# Editing a minibinder against a bacterial DUF2853 family protein

The target is a bacterial DUF2853 family protein: MSDDKHAEYLEKVQQYDADADPAIVRKIANKLGIALRNRDSSLVSCSDKSELERVRDGFAKKTLGLDADHSDDEIMEKINEVCVQMAGDKGNKHRVPFYYLLAKGTNTLDKV

The starting minibinder is: MKELIRRINALIDASENPAVVAHFVPVTRFDRALDAGASTAVRRDRIRKLLNVAEQAENDPEFAEQNRLVRELYRAFQRSQ

Here is the predicted structure of the unmutated complex.
Amino acid sequence: MSDDKHAEYLEKVQQYDADADPAIVRKIANKLGIALRNRDSSLVSCSDKSELERVRDGFAKKTLGLDADHSDDEIMEKINEVCVQMAGDKGNKHRVPFYYLLAKGTNTLDKV
Amino acid sequence: MKELIRRINALIDASENPAVVAHFVPVTRFDRALDAGASTAVRRDRIRKLLNVAEQAENDPEFAEQNRLVRELYRAFQRSQ
Repeated sequence: MSDDKHAEYLEKVQQYDADADPAIVRKIANKLGIALRNRDSSLVSCSDKSELERVRDGFAKKTLGLDADHSDDEIMEKINEVCVQMAGDKGNKHRVPFYYLLAKGTNTLDKV
Repeated sequence: MKELIRRINALIDASENPAVVAHFVPVTRFDRALDAGASTAVRRDRIRKLLNVAEQAENDPEFAEQNRLVRELYRAFQRSQ
């Protein structure tokens, strides 16, 4: 993934956290990889419960480890909080800042 | 078609790779279009987007089984037309 694309993702995240660590944002973008090259896959639909449950059962549990201390419902609450934080973005939410804000809001940036 | 979708979903849900989980979002959208009784145009749009996802990852072995099932699903959809 090019340095220009990583700069673009950092800019998107900095709209929500001006102090975002570029290395963490790059790690998230690298974990998402080819999914970021597809428009639909690069976006999270906050109106689609099954898509949010995939974030819960995938990234939230398997990368961030949130199921160690949280129930499924508590993780969904954290995910819905990110949807609220990103309400200024009309439509579907870009997956890089979405995943960043979830990790930040749950104090799991070190798990990325 | 539903059995193929079930098998694709099982591979997505078993994966520990966030890229795999995110990349196959269009499976969810096609499945919901079927469940909702969406128009032929909507169902065709969703399956074409899913096929595009498989084509983008066609040479990546981590996506190989999901891609094979997506292509089977597309052929099954075409036969149902």

All structures and effects on binding described here are computed predictions, not laboratory measurements.

## Helix 2 and the loop before it

Is H23Q a gain or a loss for binding? The binder's His23 rests against target Ile34 and Ala35 and forms a backbone hydrogen bond with Ser41. Seemingly neither: the prediction is a wash, so the starting design remains the incumbent. Gln23 keeps the Ala35 and Ser41 contacts but leaves Ile34, and binder Gln56 loses its hydrogen bonds to target Arg37 and Asn38, apparently at little cost.

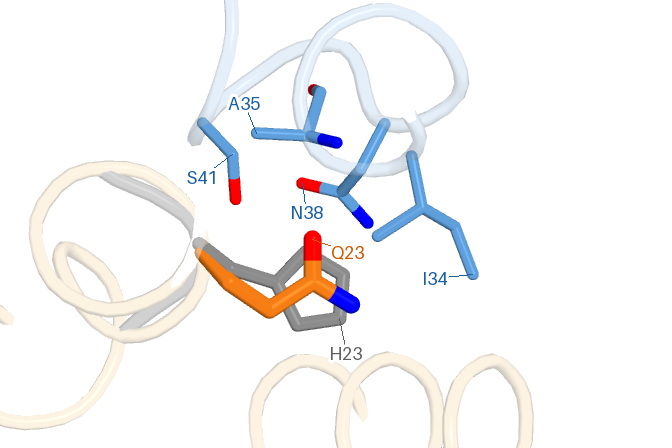
H23Q, with the old side chain in gray, the new one in orange, and target Ile34, Ala35, Asn38 and Ser41 in blue. Only one of the repeated predictions is pictured each time, with dashes for its possible hydrogen bonds; some don't hold up in repeat predictions, and the text doesn't count them.

Does S15A, at a loop serine with a backbone hydrogen bond to target Lys62, make a better binder than the incumbent? No, they are predicted to be on par. Alanine keeps that bond, which suggests the serine hydroxyl is dispensable.

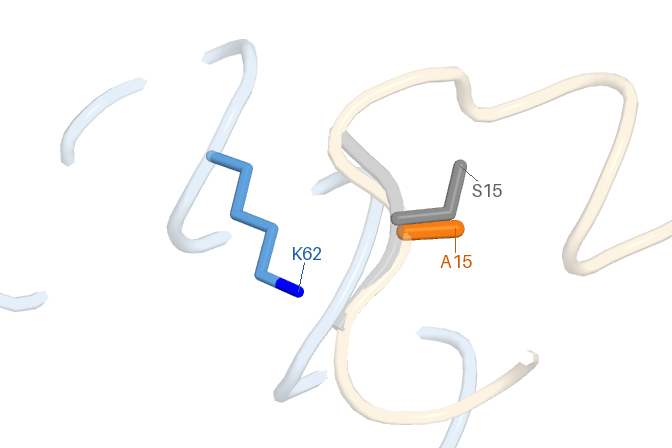
S15A beside target Lys62.

What should we expect of R29K? Binder Arg29 lies against target Asp40 and forms salt bridges with it and Glu51. The edit is expected to enhance binding and is carried forward. Lys29 still touches Asp40 but bridges only to Glu51. Elsewhere, binder Arg32 gains a hydrogen bond to target Ser50, while binder Gln56 loses its bond to Asn38. The smaller cation may fit this acidic patch more comfortably.

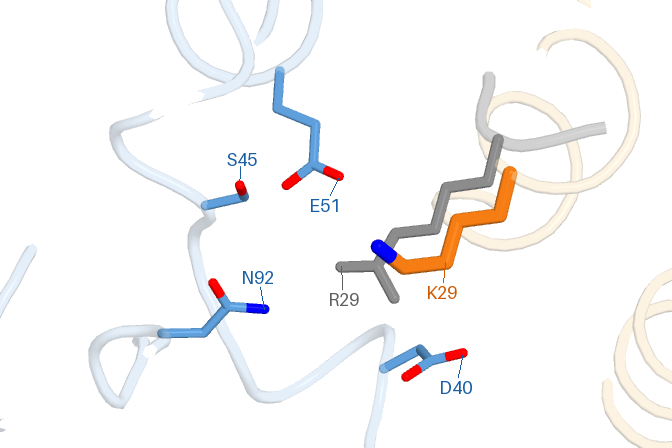
R29K among target Asp40, Ser45, Glu51 and Asn92.

Can P18D, replacing a proline that only grazes target Lys31, Leu32 and Thr63, be regarded as beneficial? Yes, it is predicted to help, and this mutant becomes the incumbent. Asp18 settles against target Lys31 and Phe59 and hydrogen-bonds to Thr63. Anchoring the start of helix 2 this way probably outweighs the lost contact between binder Val53 and target Asn38.

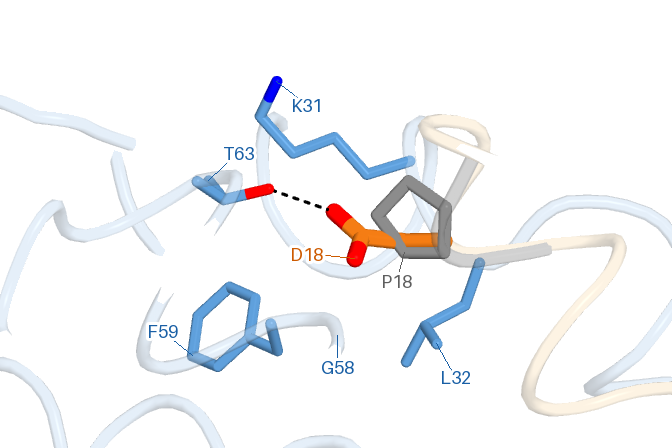
P18D with target Lys31, Leu32, Gly58, Phe59 and Thr63.

## Helices 4 and 1

Does binding gain or lose from F77W, at a helix 4 phenylalanine with no consistent target contact? Neither, according to the model. Tryptophan finds no lasting partner either, so its larger ring presumably has nothing to offer here.

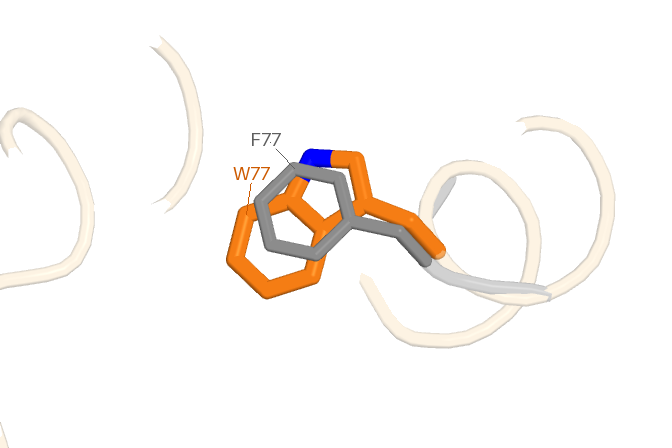
F77W, with no target residue near enough to show.

Binder Asn9, on helix 1, hydrogen-bonds to target Arg54. Is the N9Y mutant a better binder than the incumbent? No, the two are modelled as about equal. Tyr9 lies against Arg54 instead, while binder Ile12 and Val21 lose their contact with it, and binder Arg46 loses a salt bridge to target Asp40. The ring may merely replace the packing it displaces.

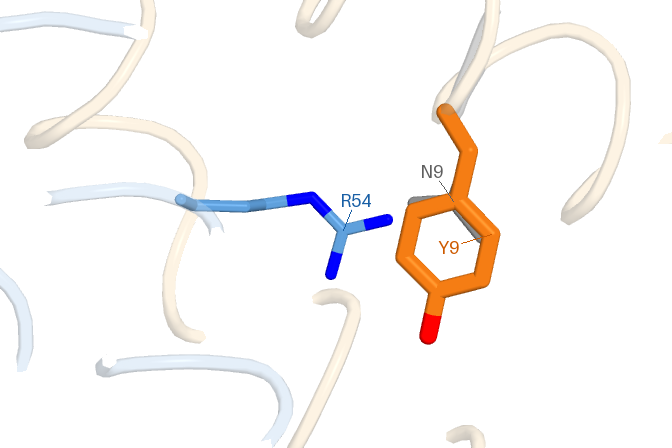
N9Y next to target Arg54.

## Along helix 2

Binder Ala19 nestles against target Leu32 and shares a backbone-to-backbone hydrogen bond with Lys31. What is the expected effect of A19P? It is expected to diminish binding severely. The model cannot place this mutant on the target with any certainty, so its contacts are unknown. Proline lacks an amide hydrogen and restricts the backbone, which could break the Lys31 bond or distort the helix.

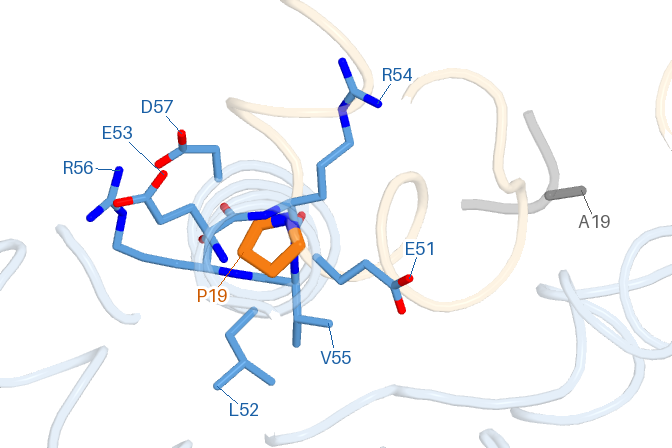
The A19P mutant laid onto the earlier design's pose, with target residues Glu51 through Asp57.

Does R32N benefit engagement, given that binder Arg32 forms a salt bridge with target Asp48? Yes, the computed effect is beneficial, and the edit is kept. Asn32 hydrogen-bonds to Asp48, binder Gln56 regains its bond to target Asn38, and binder Arg46 loses its bridge to Asp40. A short, neutral side chain may satisfy Asp48 while giving up less flexibility than a long arginine must.

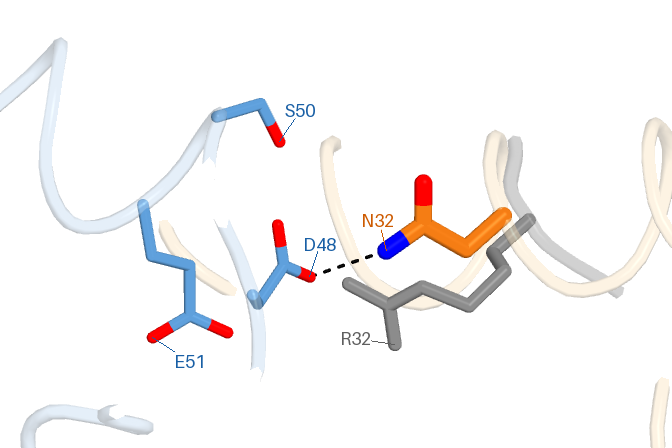
R32N with target Asp48, Ser50 and Glu51.

## Around target Lys62 and Arg54

Is the charge reversal E16K a gain or a loss, at a loop glutamate that just brushes target Lys62? The prediction is a wash. Lys16 remains equally peripheral, probably too loosely engaged for its charge to matter.

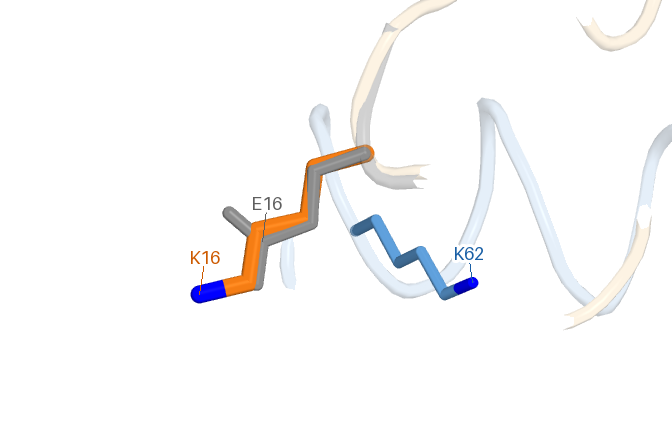
E16K near target Lys62.

Would N9D, replacing the asparagine hydrogen-bonded to target Arg54, beat the incumbent? No, predicted binding is on par, and Asn9 stays. Asp9 does form a salt bridge with Arg54, but the cost of stripping water from the charges may cancel the attraction.

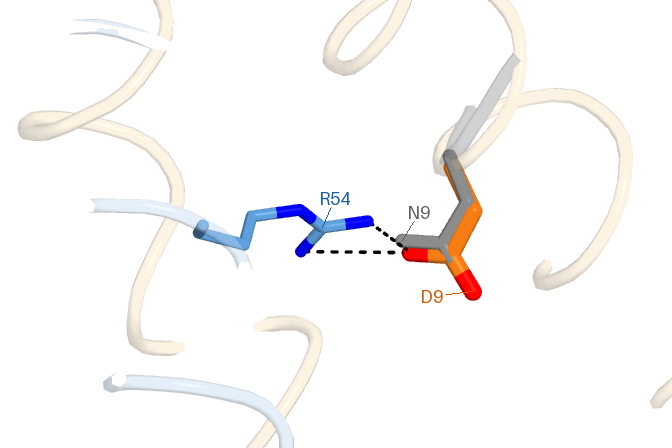
N9D next to target Arg54.

## Target Lys31 to Ser41

How should F24W affect binding, when binder Phe24 makes only glancing contact with target Ser41? It is expected to enhance binding, and it joins the incumbent. Trp24 is no more engaged with Ser41, while target Asn38 regains contact with binder Val53 and loses its bond to binder Gln56. These contacts do not clearly explain the gain.

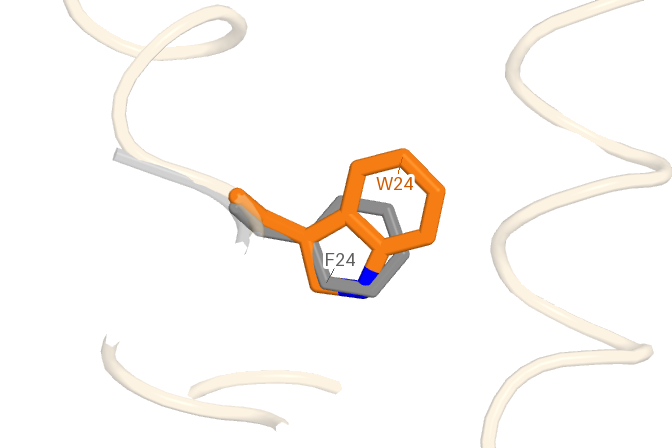
F24W, with no target residue within drawing distance.

Is N17Q helpful, at a loop asparagine that scarcely reaches target Lys31? No, it is predicted to be strongly detrimental. Gln17 has no persistent contact with the target, too small a change to account for the drop. Asparagine often caps the start of a helix, so Asn17 may shape the entry into helix 2 in a way the longer glutamine cannot.

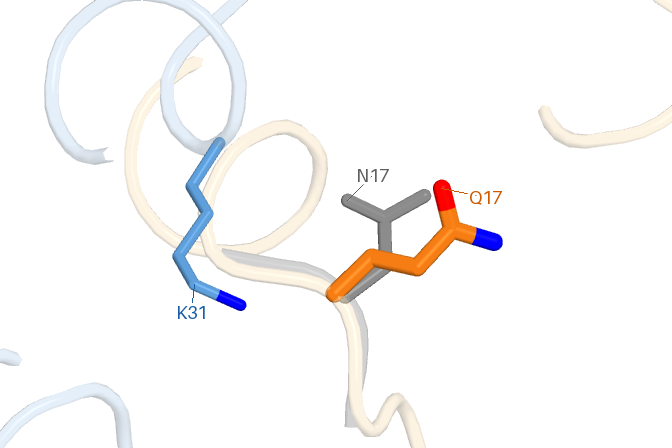
N17Q near target Lys31.

On helix 3, binder Lys49 sits at the fringe of target Asp40. Does K49E bring a gain or a loss? Seemingly neither, as modelled. Glu49 only skims target Asn38, and although binder Arg46 recovers its salt bridge to Asp40, this edge of the interface appears to count for little.

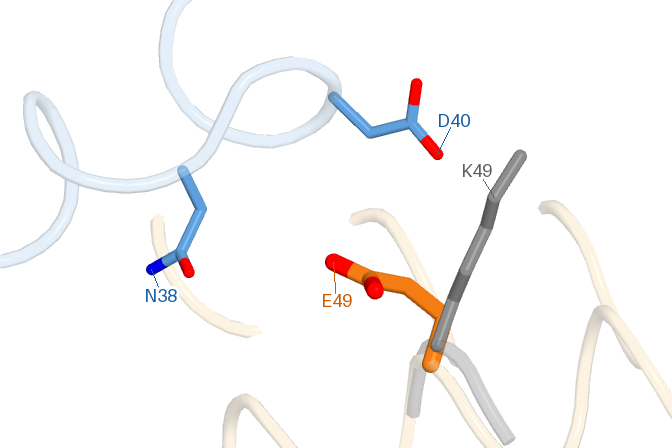
K49E with target Asn38 and Asp40.

## Facing target Arg95, Arg54 and Ile34

Binder Ala22 tucks against target Arg95 and has a backbone hydrogen bond with Ser41. Does A22E give a better binder than the incumbent? No, it is predicted to be a poorer one. Glu22 keeps those contacts, adds a salt bridge to Arg95, touches target Leu32 and Tyr99, and hydrogen-bonds to the tyrosine. Burying a larger, charged group here probably costs more than these interactions return.

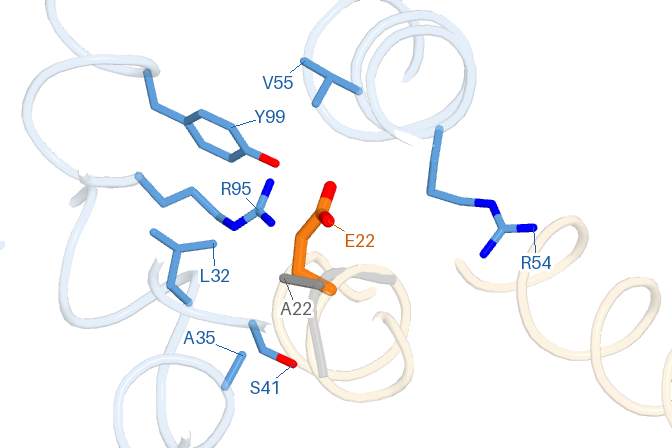
A22E among target residues including Leu32, Ser41, Arg95 and Tyr99.

What should N9W do, swapping the asparagine bonded to target Arg54 for tryptophan? It is expected to diminish binding. Trp9 leans on Arg54, binder Ile12 and Val21 lose contact with that arginine, and binder Thr28 now meets target Glu51. Tyrosine displaced the same packing without a penalty, so the cause may be tryptophan's greater bulk or the edits adopted in between.

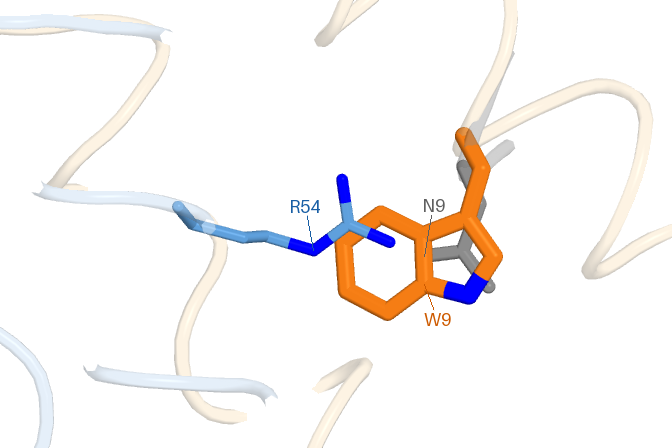
N9W next to target Arg54.

On helix 4, binder Phe63 presses against target Ile34. Can F63E be considered beneficial? No, it is computed to be highly detrimental. Glu63 hardly meets Ile34, and binder Val25 loses its packing against target Asp40 and Ser41. A carboxylate is a poor partner for isoleucine, and losing this hydrophobic contact may loosen the neighboring interface too.

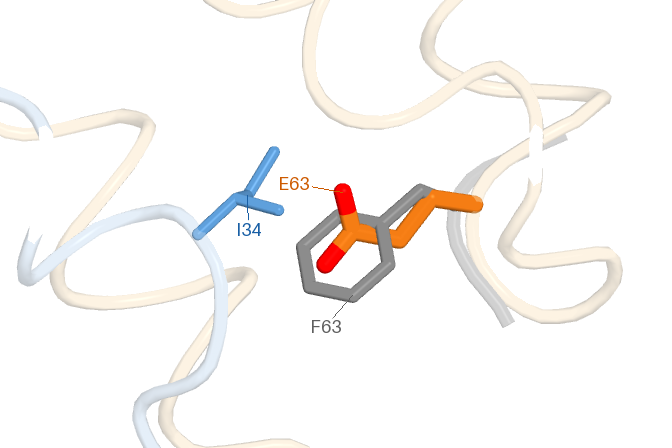
F63E beside target Ile34, with the old binder laid onto the new pose.

## The whole interface

The best design carries P18D, F24W, R29K and R32N. It is predicted to bind far better than the start, and its interface is modelled with confidence.

Its sequence is: MKELIRRINALIDASENDAVVAHWVPVTKFDNALDAGASTAVRRDRIRKLLNVAEQAENDPEFAEQNRLVRELYRAFQRSQ

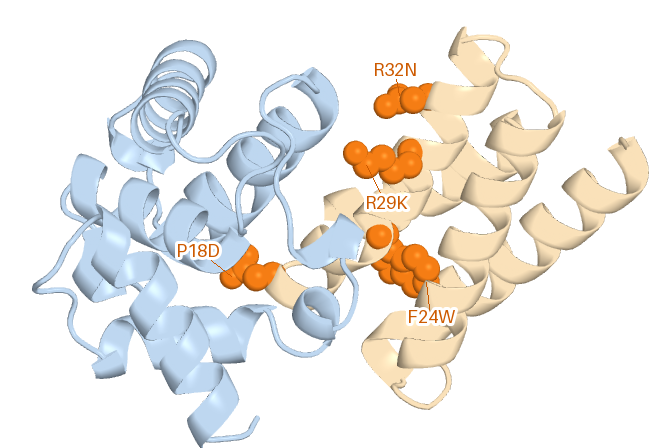
The final complex, with the target in pale blue, the binder in pale orange, and side chains that differ from the start as orange spheres.

The predictions favor an interface carried by binder helix 2. Its polar positions suit Asp18 for target Thr63, Lys29 for Asp40 and Glu51, and Asn32 for Asp48. Small alanines at binder positions 19 and 22 sit against target Leu32 and Arg95 while making backbone hydrogen bonds. Tryptophan is favored at binder position 24, for reasons the contacts leave open.

Beyond that helix, the predictions favor hydrophobic Phe63 against target Ile34 and a retained Asn17 in the binder's loop. Target Arg54 is held by binder Ile12, Asp13 and Val21, together with position 9, where asparagine, aspartate and tyrosine serve about equally.

The binder residues to avoid are proline at 19, glutamine at 17 and glutamate at 63, followed by glutamate at 22 and tryptophan at 9. An extra salt bridge is no guarantee of progress: in these predictions, the target seems to want side chains that fit the space and leave the backbone and hydrophobic contacts intact.